# Side-chain requirements of a minibinder against a DUF2750 protein

A tryptophan on one strand of the target, a DUF2750 domain-containing protein from Alteromonadales, offers a broad aromatic surface within a site rich in acidic residues.

Target sequence: MSLGSQISAFCKDVKKHQEVWLIEFEEDQFLEWIEEDGTRVLPIWSTESRVERTLQRLDQFGNGTPCGFTFDSFVEEWLPELKEAGIKLGPNWAGDNLTGTTLFPDELIGRIERC

The starting design is a 91-residue minibinder that meets this site with an N-terminal strand and several helices.

Starting sequence: QIFRKFENKASEGLKKKFKSEEELKKEMEELVGGSFFLRQLAERHLSPEEIEEVFQEVFLEVVKRAAEGKPVGSHKLFQLLRRKLKEKIAQ

Co-folded model of the target and the binder:
């Protein structure tokens, strides 16, 4: 799957559905990826079904559940803290190794605005 | 390369004191109206009366969580709505 198609699909879905989804394990504990250099990345999905497919594919996340936000609430409640912490976003990661592109929050928001 | 669990402290500052039933109902209506996923769950499967029953069940859960000191922000309210709508549909 092309990495550009992950971001393009994310943008189209958000414009249409106004939702962002995470994987939550226990209350307020969410899936995060740590790159080799220590960079923190928060994987996010544009639809609940993308999260369900990810959970079905990757047994190691078996106790995870889809956790949804309206897009506006994610931007208002989460984005400021993610920006302050230097946490990047991984939109619509997929596959056996859960791979995809990372973007800083402002880069992703800019992409959605121009979609 | 490691996956780990992330705890977001940002929602602590946005959580408010206990809301009235009317305020919470309005917020739930806005969530259902503003979320394609929740709207499809509710409007395609449940009557308006059944949706109101779900809202009442969610309100009671919010009250219970407040009594336990467990804050309910918008993503938790979304999660409660998702769960209770699915439960009602399964009946």
């Amino acid at each position: 799957m092309s990495l550009g198609s992950q971001i393009s699909a994310f943008c189209k879905d958000v414009k249409k559905h106004q939702e962002v989804w995470l994987i939550e394990f226990e209350e307020d504990q969410f899936l995060e990826w740590i790159e080799e250099d220590g960079t923190r990345v928060l994987p996010i999905w544009s639809t609940e079904s993308r999260v369900e497919r990810t959970l079905q594919r990757l047994d190691q996340f078996g106790n995870g559940t889809p956790c949804g936000f309206t897009f506006d609430s994610f931007v208002e409640e989460w984005l400021p803290e993610l920006k302050e912490a230097g946490i990047k976003l991984g939109p619509n990661w997929a596959g056996d190794n859960l791979t995809g592109t990372t973007l800083f929050p402002d880069e992703l928001i800019g992409r959605i605005e121009r979609c | 390369q490691i996956f780990r669990k992330f705890e977001n402290k940002a929602s602590e500052g946005l959580k408010k004191k206990f809301k009235s039933e009317e305020e919470l109902k309005k917020e739930m209506e806005e969530l259902v109206g503003g979320s394609f996923f929740l709207r499809q769950l509710a409007e395609r499967h449940l009557s308006p009366e059944e949706i109101e029953e779900v809202f009442q069940e969610v309100f009671l859960e919010v009250v219970k969580r407040a009594a336990e000191g467990k804050p309910v922000g918008s993503h938790k309210l979304f999660q409660l709505l998702r769960r209770k709508l699915k439960e009602k549909i399964a009946q």

All structures and binding effects described here come from computational prediction of the complex, not from measurement. Each mutant is compared with the parent sequence, the best design up to that point, and mutations always refer to the binder.

## 1. L38K

L38K, in helix 3, is predicted to weaken binding and is discarded. Leu38 only grazes target Glu19, and the mutant cannot be placed reliably on the target, so contacts do not explain the loss.

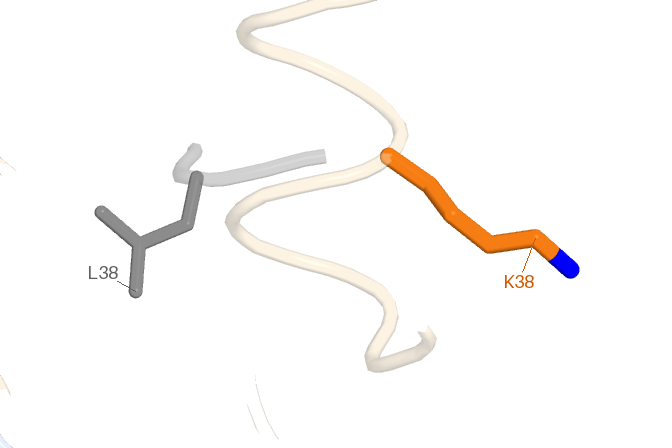
L38K laid onto the parent's pose, with the old side chain gray and the new one orange; target residues, blue in other close-ups, are too distant to be drawn. Throughout, dashed lines are the polar contacts of just the one model drawn; only those that persist from model to model count as bonds in the text.

## 2. K76R

K76R, in helix 5, is predicted to strengthen binding greatly. Lys76 forms a salt bridge with target Glu24 and rests against target Glu27. Arginine keeps both contacts and also bridges to target Asp28, probably because its broad guanidinium group can engage several carboxylates at once. Nearby, binder Gln79 shifts its hydrogen bond from target Glu24 to the backbone of target Gly68. The mutation is carried forward.

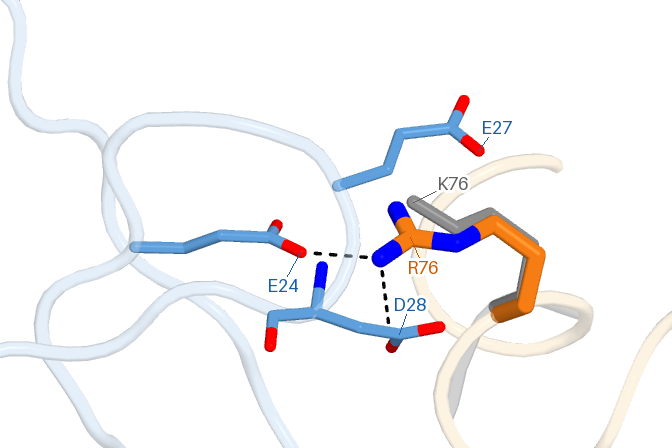
K76R with target Glu24, Glu27 and Asp28.

## 3. F36G

With F36G, in helix 3, the design is less likely to bind, by the model. Glycine keeps the backbone hydrogen bond to target Glu19 but loses both packing and a backbone hydrogen bond with target His17. Removing the ring may also loosen this part of the helix. Phe36 stays.

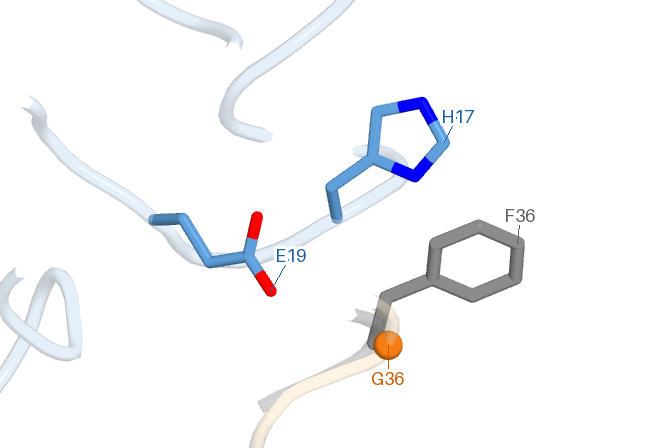
F36G with target His17 and Glu19.

## 4. L14M

L14M, in helix 1, is predicted to be harmless but brings no gain, and is not kept. Leu14 lies against target Glu77, while methionine also reaches target Trp78 and Glu81. Binder Ala10 meanwhile loses its contact with that tryptophan, which may offset the added packing.

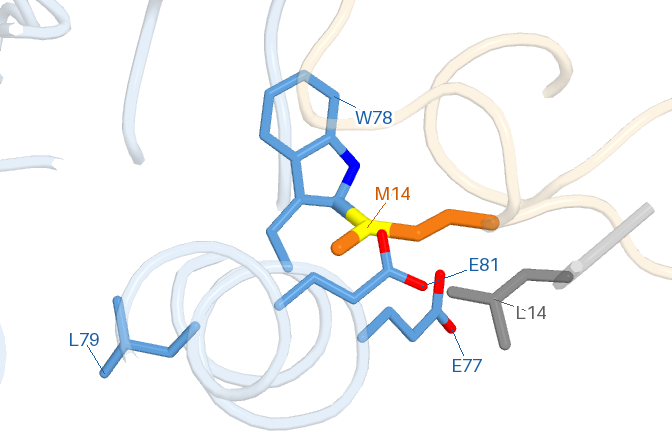
L14M with target Glu77, Trp78, Leu79 and Glu81.

## 5. I2F, L31V and G34Q

The mutant combining I2F, L31V and G34Q outperforms the parent sequence in silico and replaces it. On the binder's strand, Phe2 preserves isoleucine's packing and backbone pairing with target Ile34. In helix 2, Val31 brushes target Thr70 as leucine did, while Gln34 extends glycine's faint contacts with target Gln18 and Thr70 to His17 and Asp72. These small differences do not identify the source of the gain.

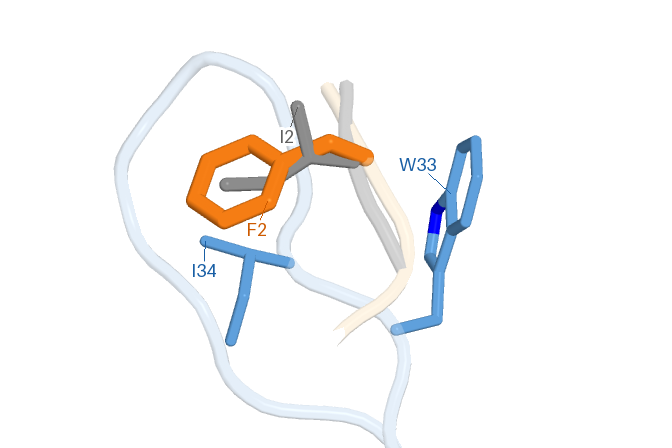
I2F with target Trp33 and Ile34.

## 6. A10I, F36L and R65Q

Together, A10I, F36L and R65Q are predicted to impair binding severely and are dropped. In the parent sequence, Ala10 touches target Glu81, Phe36 lies against target His17, and Arg65 in helix 4 pairs with target Glu27. Glutamine cannot supply that salt bridge, but without a dependable model of the mutant complex the cause remains open.

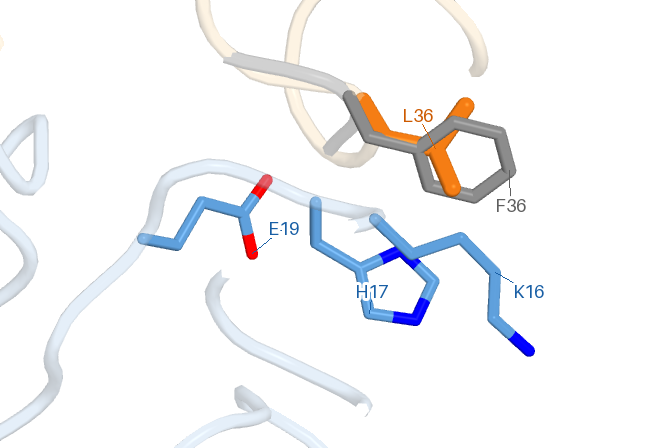
F36L with target Lys16, His17 and Glu19.

## 7. K5I, F6Y, S11A and L14S

K5I, F6Y, S11A and L14S are jointly predicted to improve binding, and all are adopted. On the strand, Ile5 adds target Gln29 to lysine's contact with target Phe25. Tyr6 keeps the backbone pairing with target Phe30 and exchanges target Leu31 and Leu42 for Trp78, Leu82 and Ile87, a hydrophobic patch that Phe6 also reaches in the starting design. In helix 1, positions 11 and 14 make marginal contact at most, before or after. No single mutation can be credited.

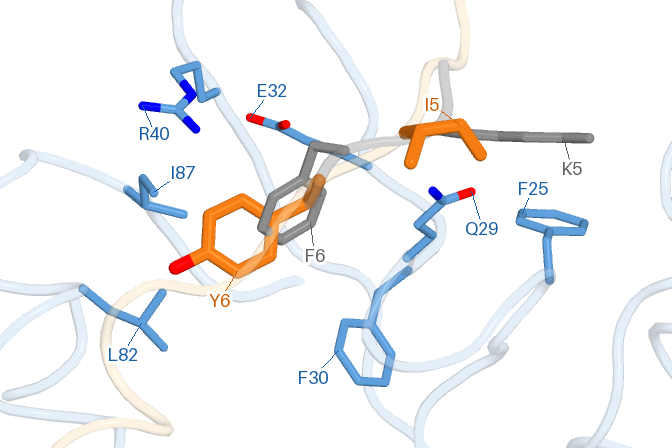
F6Y and K5I with target Phe25, Gln29, Phe30, Leu82 and Ile87 among their neighbours.

## 8. F2Y, R4E, F36L and R65H

A mutant bearing F2Y, R4E, F36L and R65H underperforms by a wide margin in silico and is rejected. Tyr2 and Leu36 reproduce their predecessors' contacts. Glu4, however, loses arginine's salt bridge with target Glu32, and His65 loses the one with target Glu27. Reduced charge complementarity with an acidic surface is a plausible cause, although neither change is tested alone.

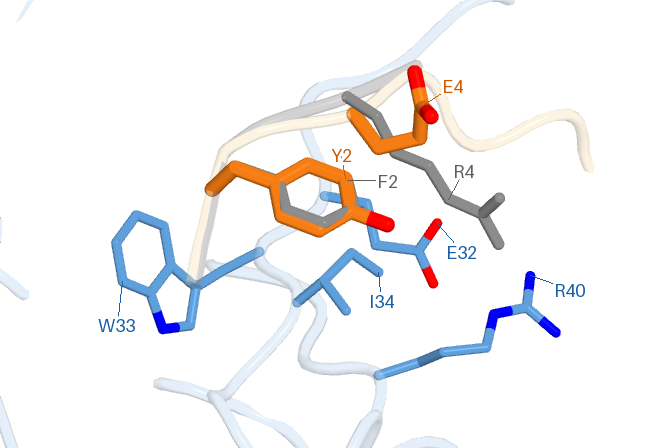
R4E and F2Y with target Glu32, Trp33, Ile34 and Arg40.

## 9. R4L, S35D, R65I and Q79R

R4L, S35D, R65I and Q79R make the design far less likely to bind, by the model, and are not retained. No reliable arrangement of the complex emerges, so any explanation rests on the parent sequence. The mutations remove the arginines that pair with target Glu32 and Glu27, and replace the glutamine that bonds to the backbone of target Pro66 and Gly68. They also put a carboxylate where loop residue Ser35 hydrogen-bonds to target Glu19, which could cause repulsion.

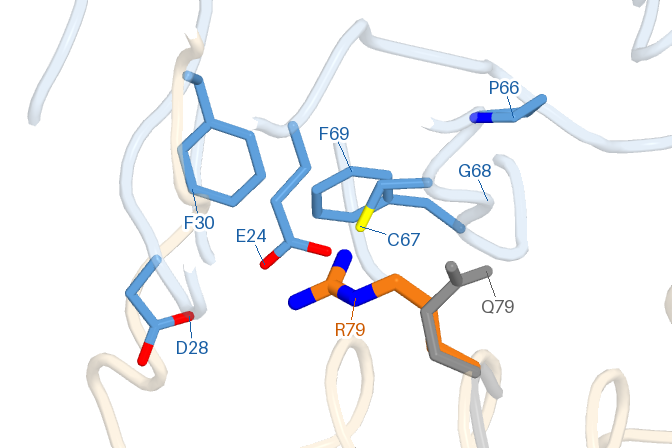
Q79R laid onto the parent's pose, with target residues including Glu24, Asp28, Pro66, Cys67 and Gly68.

## 10. F2I, Q34G and F36P

The combination of F2I, Q34G and F36P is predicted to be very harmful and is set aside. Ile2 still pairs with target Ile34. Gly34 lacks the hydrogen bonds to target Thr70 and Asp72 that Gln34 makes in the current parent sequence. Pro36 touches target His17 and Gln18, but this position's backbone hydrogen bonds to target His17 and Glu19 disappear, as does the one from binder Phe37 to Glu19. Proline has no amide hydrogen to donate, which probably contributes.

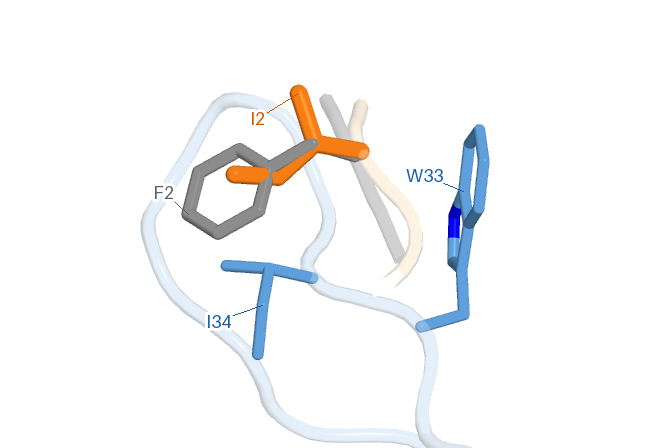
F2I with target Trp33 and Ile34.

## 11. F3L, Q34G and F36Y

F3L, Q34G and F36Y are predicted to weaken binding, so the parent sequence stands. On the strand, Leu3 retains target Leu31, Trp33 and Phe61 but trades target Leu98 for the polar Gln60, suggesting a poorer hydrophobic fit. Gly34 again gives up hydrogen bonds, and binder Arg4 loses its salt bridge, whereas Tyr36 preserves the contacts of phenylalanine.

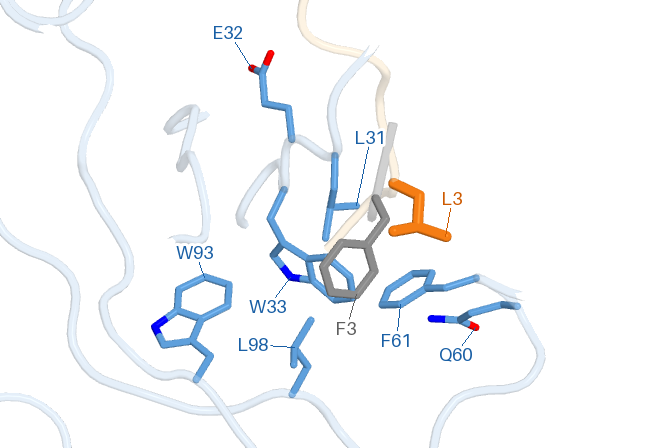
F3L with target residues including Leu31, Trp33, Gln60, Phe61 and Leu98.

## 12. Q1H, Q79Y and R82A

With Q1H, Q79Y and R82A, the mutant underperforms in silico and is discarded. At the N-terminus, His1 makes only glancing contacts where glutamine rests on target Trp33, Glu35 and Glu36. In helix 5, neither new residue engages the target consistently. Tyr79 forfeits the hydrogen bonds to target Pro66 and Gly68, and Ala82 loses arginine's packing against target Trp21 and its salt bridge with target Glu48. Any of these losses could contribute.

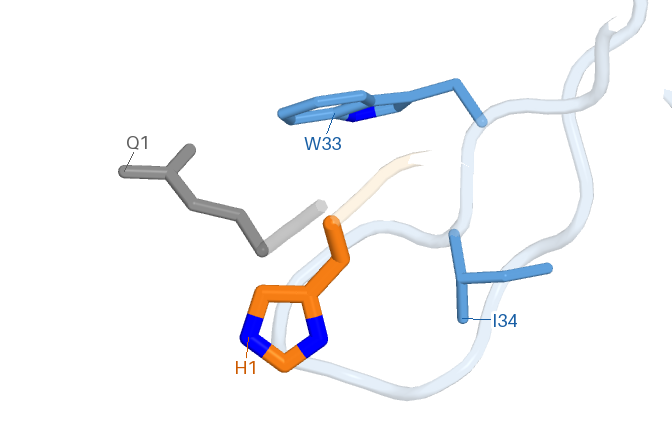
Q1H with target Trp33 and Ile34, the parent binder laid onto the mutant's pose.

## 13. I5L, Q34L and F36V

I5L, Q34L and F36V are predicted to impair binding and are not adopted. Leu5 and Val36 keep the existing target partners. Leu34 cannot reproduce glutamine's side-chain hydrogen bonds to target Thr70 and Asp72, which may matter, as may the poor helix-forming tendency of valine.

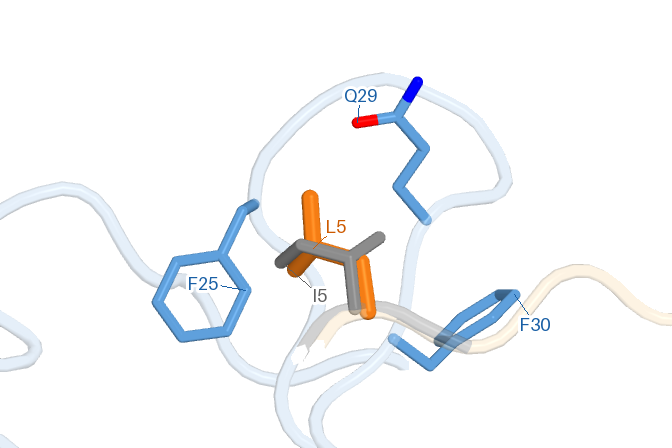
I5L with target Phe25, Gln29 and Phe30.

## 14. A10G, F36Y, F37P and R76N

After A10G, F36Y, F37P and R76N, predicted binding is much weaker, and the set is dropped. The mutant finds no convincing position on the target. Asparagine is probably too short, as well as uncharged, to replace Arg76 between target Glu24 and Asp28. Proline would remove both the backbone hydrogen bond from Phe37 to target Glu19 and the ring that lies against target Trp21.

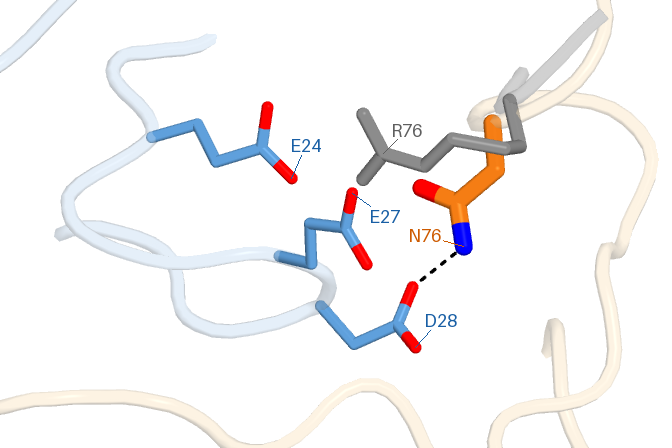
R76N with target Glu24, Glu27 and Asp28.

## 15. F3Q, S35D and F37L

The F3Q, S35D and F37L mutant is far less likely to bind, by the model, and is rejected. Its placement is too uncertain to assign contacts. Plausible liabilities are a polar glutamine in the hydrophobic cluster around target Trp33, an aspartate beside target Glu19, and the loss of aromatic packing against target Trp21.

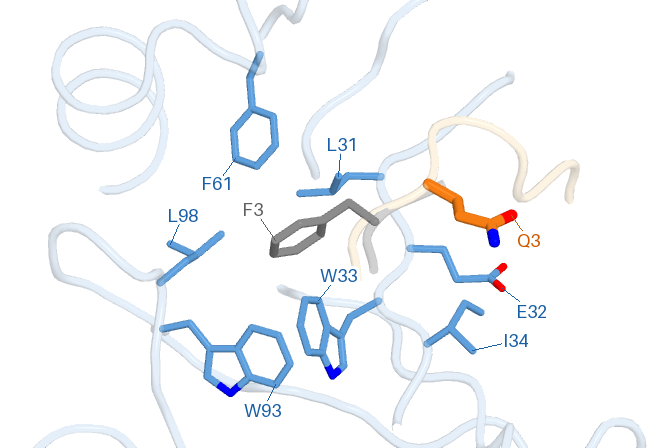
F3Q with target residues including Leu31, Trp33, Phe61, Trp93 and Leu98.

## 16. Y6R

Y6R, on the strand, is predicted to be helpful and is kept. Arginine preserves the backbone pairing with target Phe30 but leaves the hydrophobic patch of target Trp78, Leu82 and Ile87, lying against target Glu32 and Arg40 despite the latter's like charge. Elsewhere, binder Phe3 gains target Trp93 and binder Ala11 gains target Asp28 and Trp78, while binder Arg4 loses its salt bridge. The local contacts do not explain the improvement, which may reflect this wider adjustment.

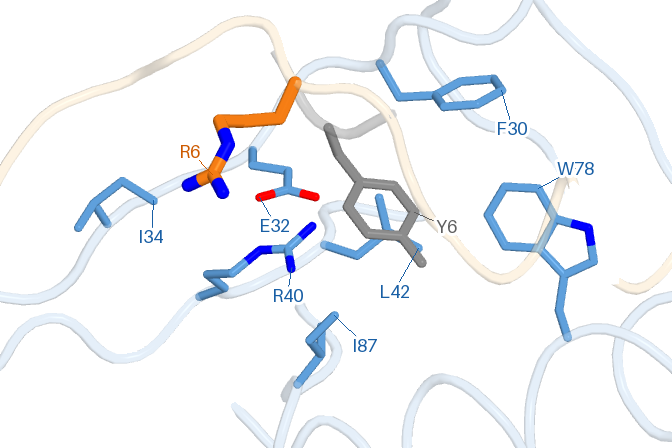
Y6R with target residues including Phe30, Glu32, Arg40, Trp78 and Ile87.

## The resulting design and the target's preferences

The best design overall is mutant 16, which carries I2F, K5I, F6R, S11A, L14S, L31V, G34Q and K76R. It far outperforms the starting design in silico, and its interface is predicted with confidence.

Final sequence: QFFRIRENKAAEGSKKKFKSEEELKKEMEEVVGQSFFLRQLAERHLSPEEIEEVFQEVFLEVVKRAAEGKPVGSHRLFQLLRRKLKEKIAQ

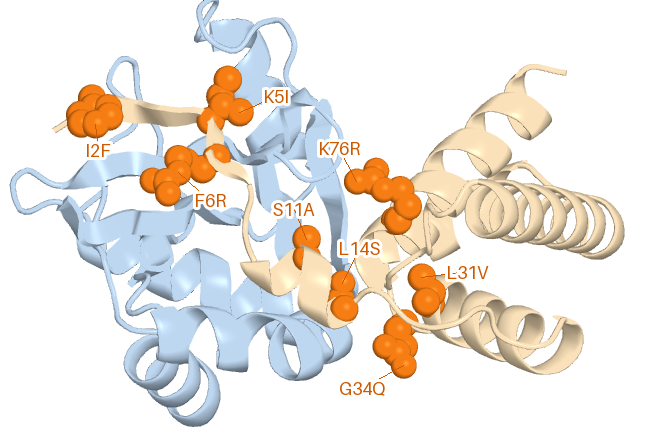
The final complex, with the target pale blue, the binder pale orange and side chains that differ from the start as orange spheres.

The predictions favor long, positively charged side chains opposite the target's acidic clusters. The clearest case is binder Arg76, which in the final complex bridges target Glu24, Glu27 and Asp28. Binder Arg65, facing target Glu27, and binder Arg82, facing target Trp21, Glu48 and Glu52, fit the same pattern, although they are changed only in combination with other positions.

They also favor a binder strand that pairs its backbone with target Phe30, Glu32 and Ile34, with arginine preferred to tyrosine at binder position 6. Binder phenylalanines supply much of the packing: Phe3 in the cluster around target Trp33, Phe36 on target His17, and Phe37 and Phe78 on target Trp21. The neutral polar Ser35 and Gln79 provide hydrogen bonds to target Glu19 and the target backbone, respectively.

On the evidence of single mutations, the predictions disfavor glycine at binder position 36 and lysine at 38. Less directly, the combined mutants argue against proline at 36 or 37, aspartate at 35, smaller or polar replacements for Phe3, and removal of the arginines that face the target's carboxylates.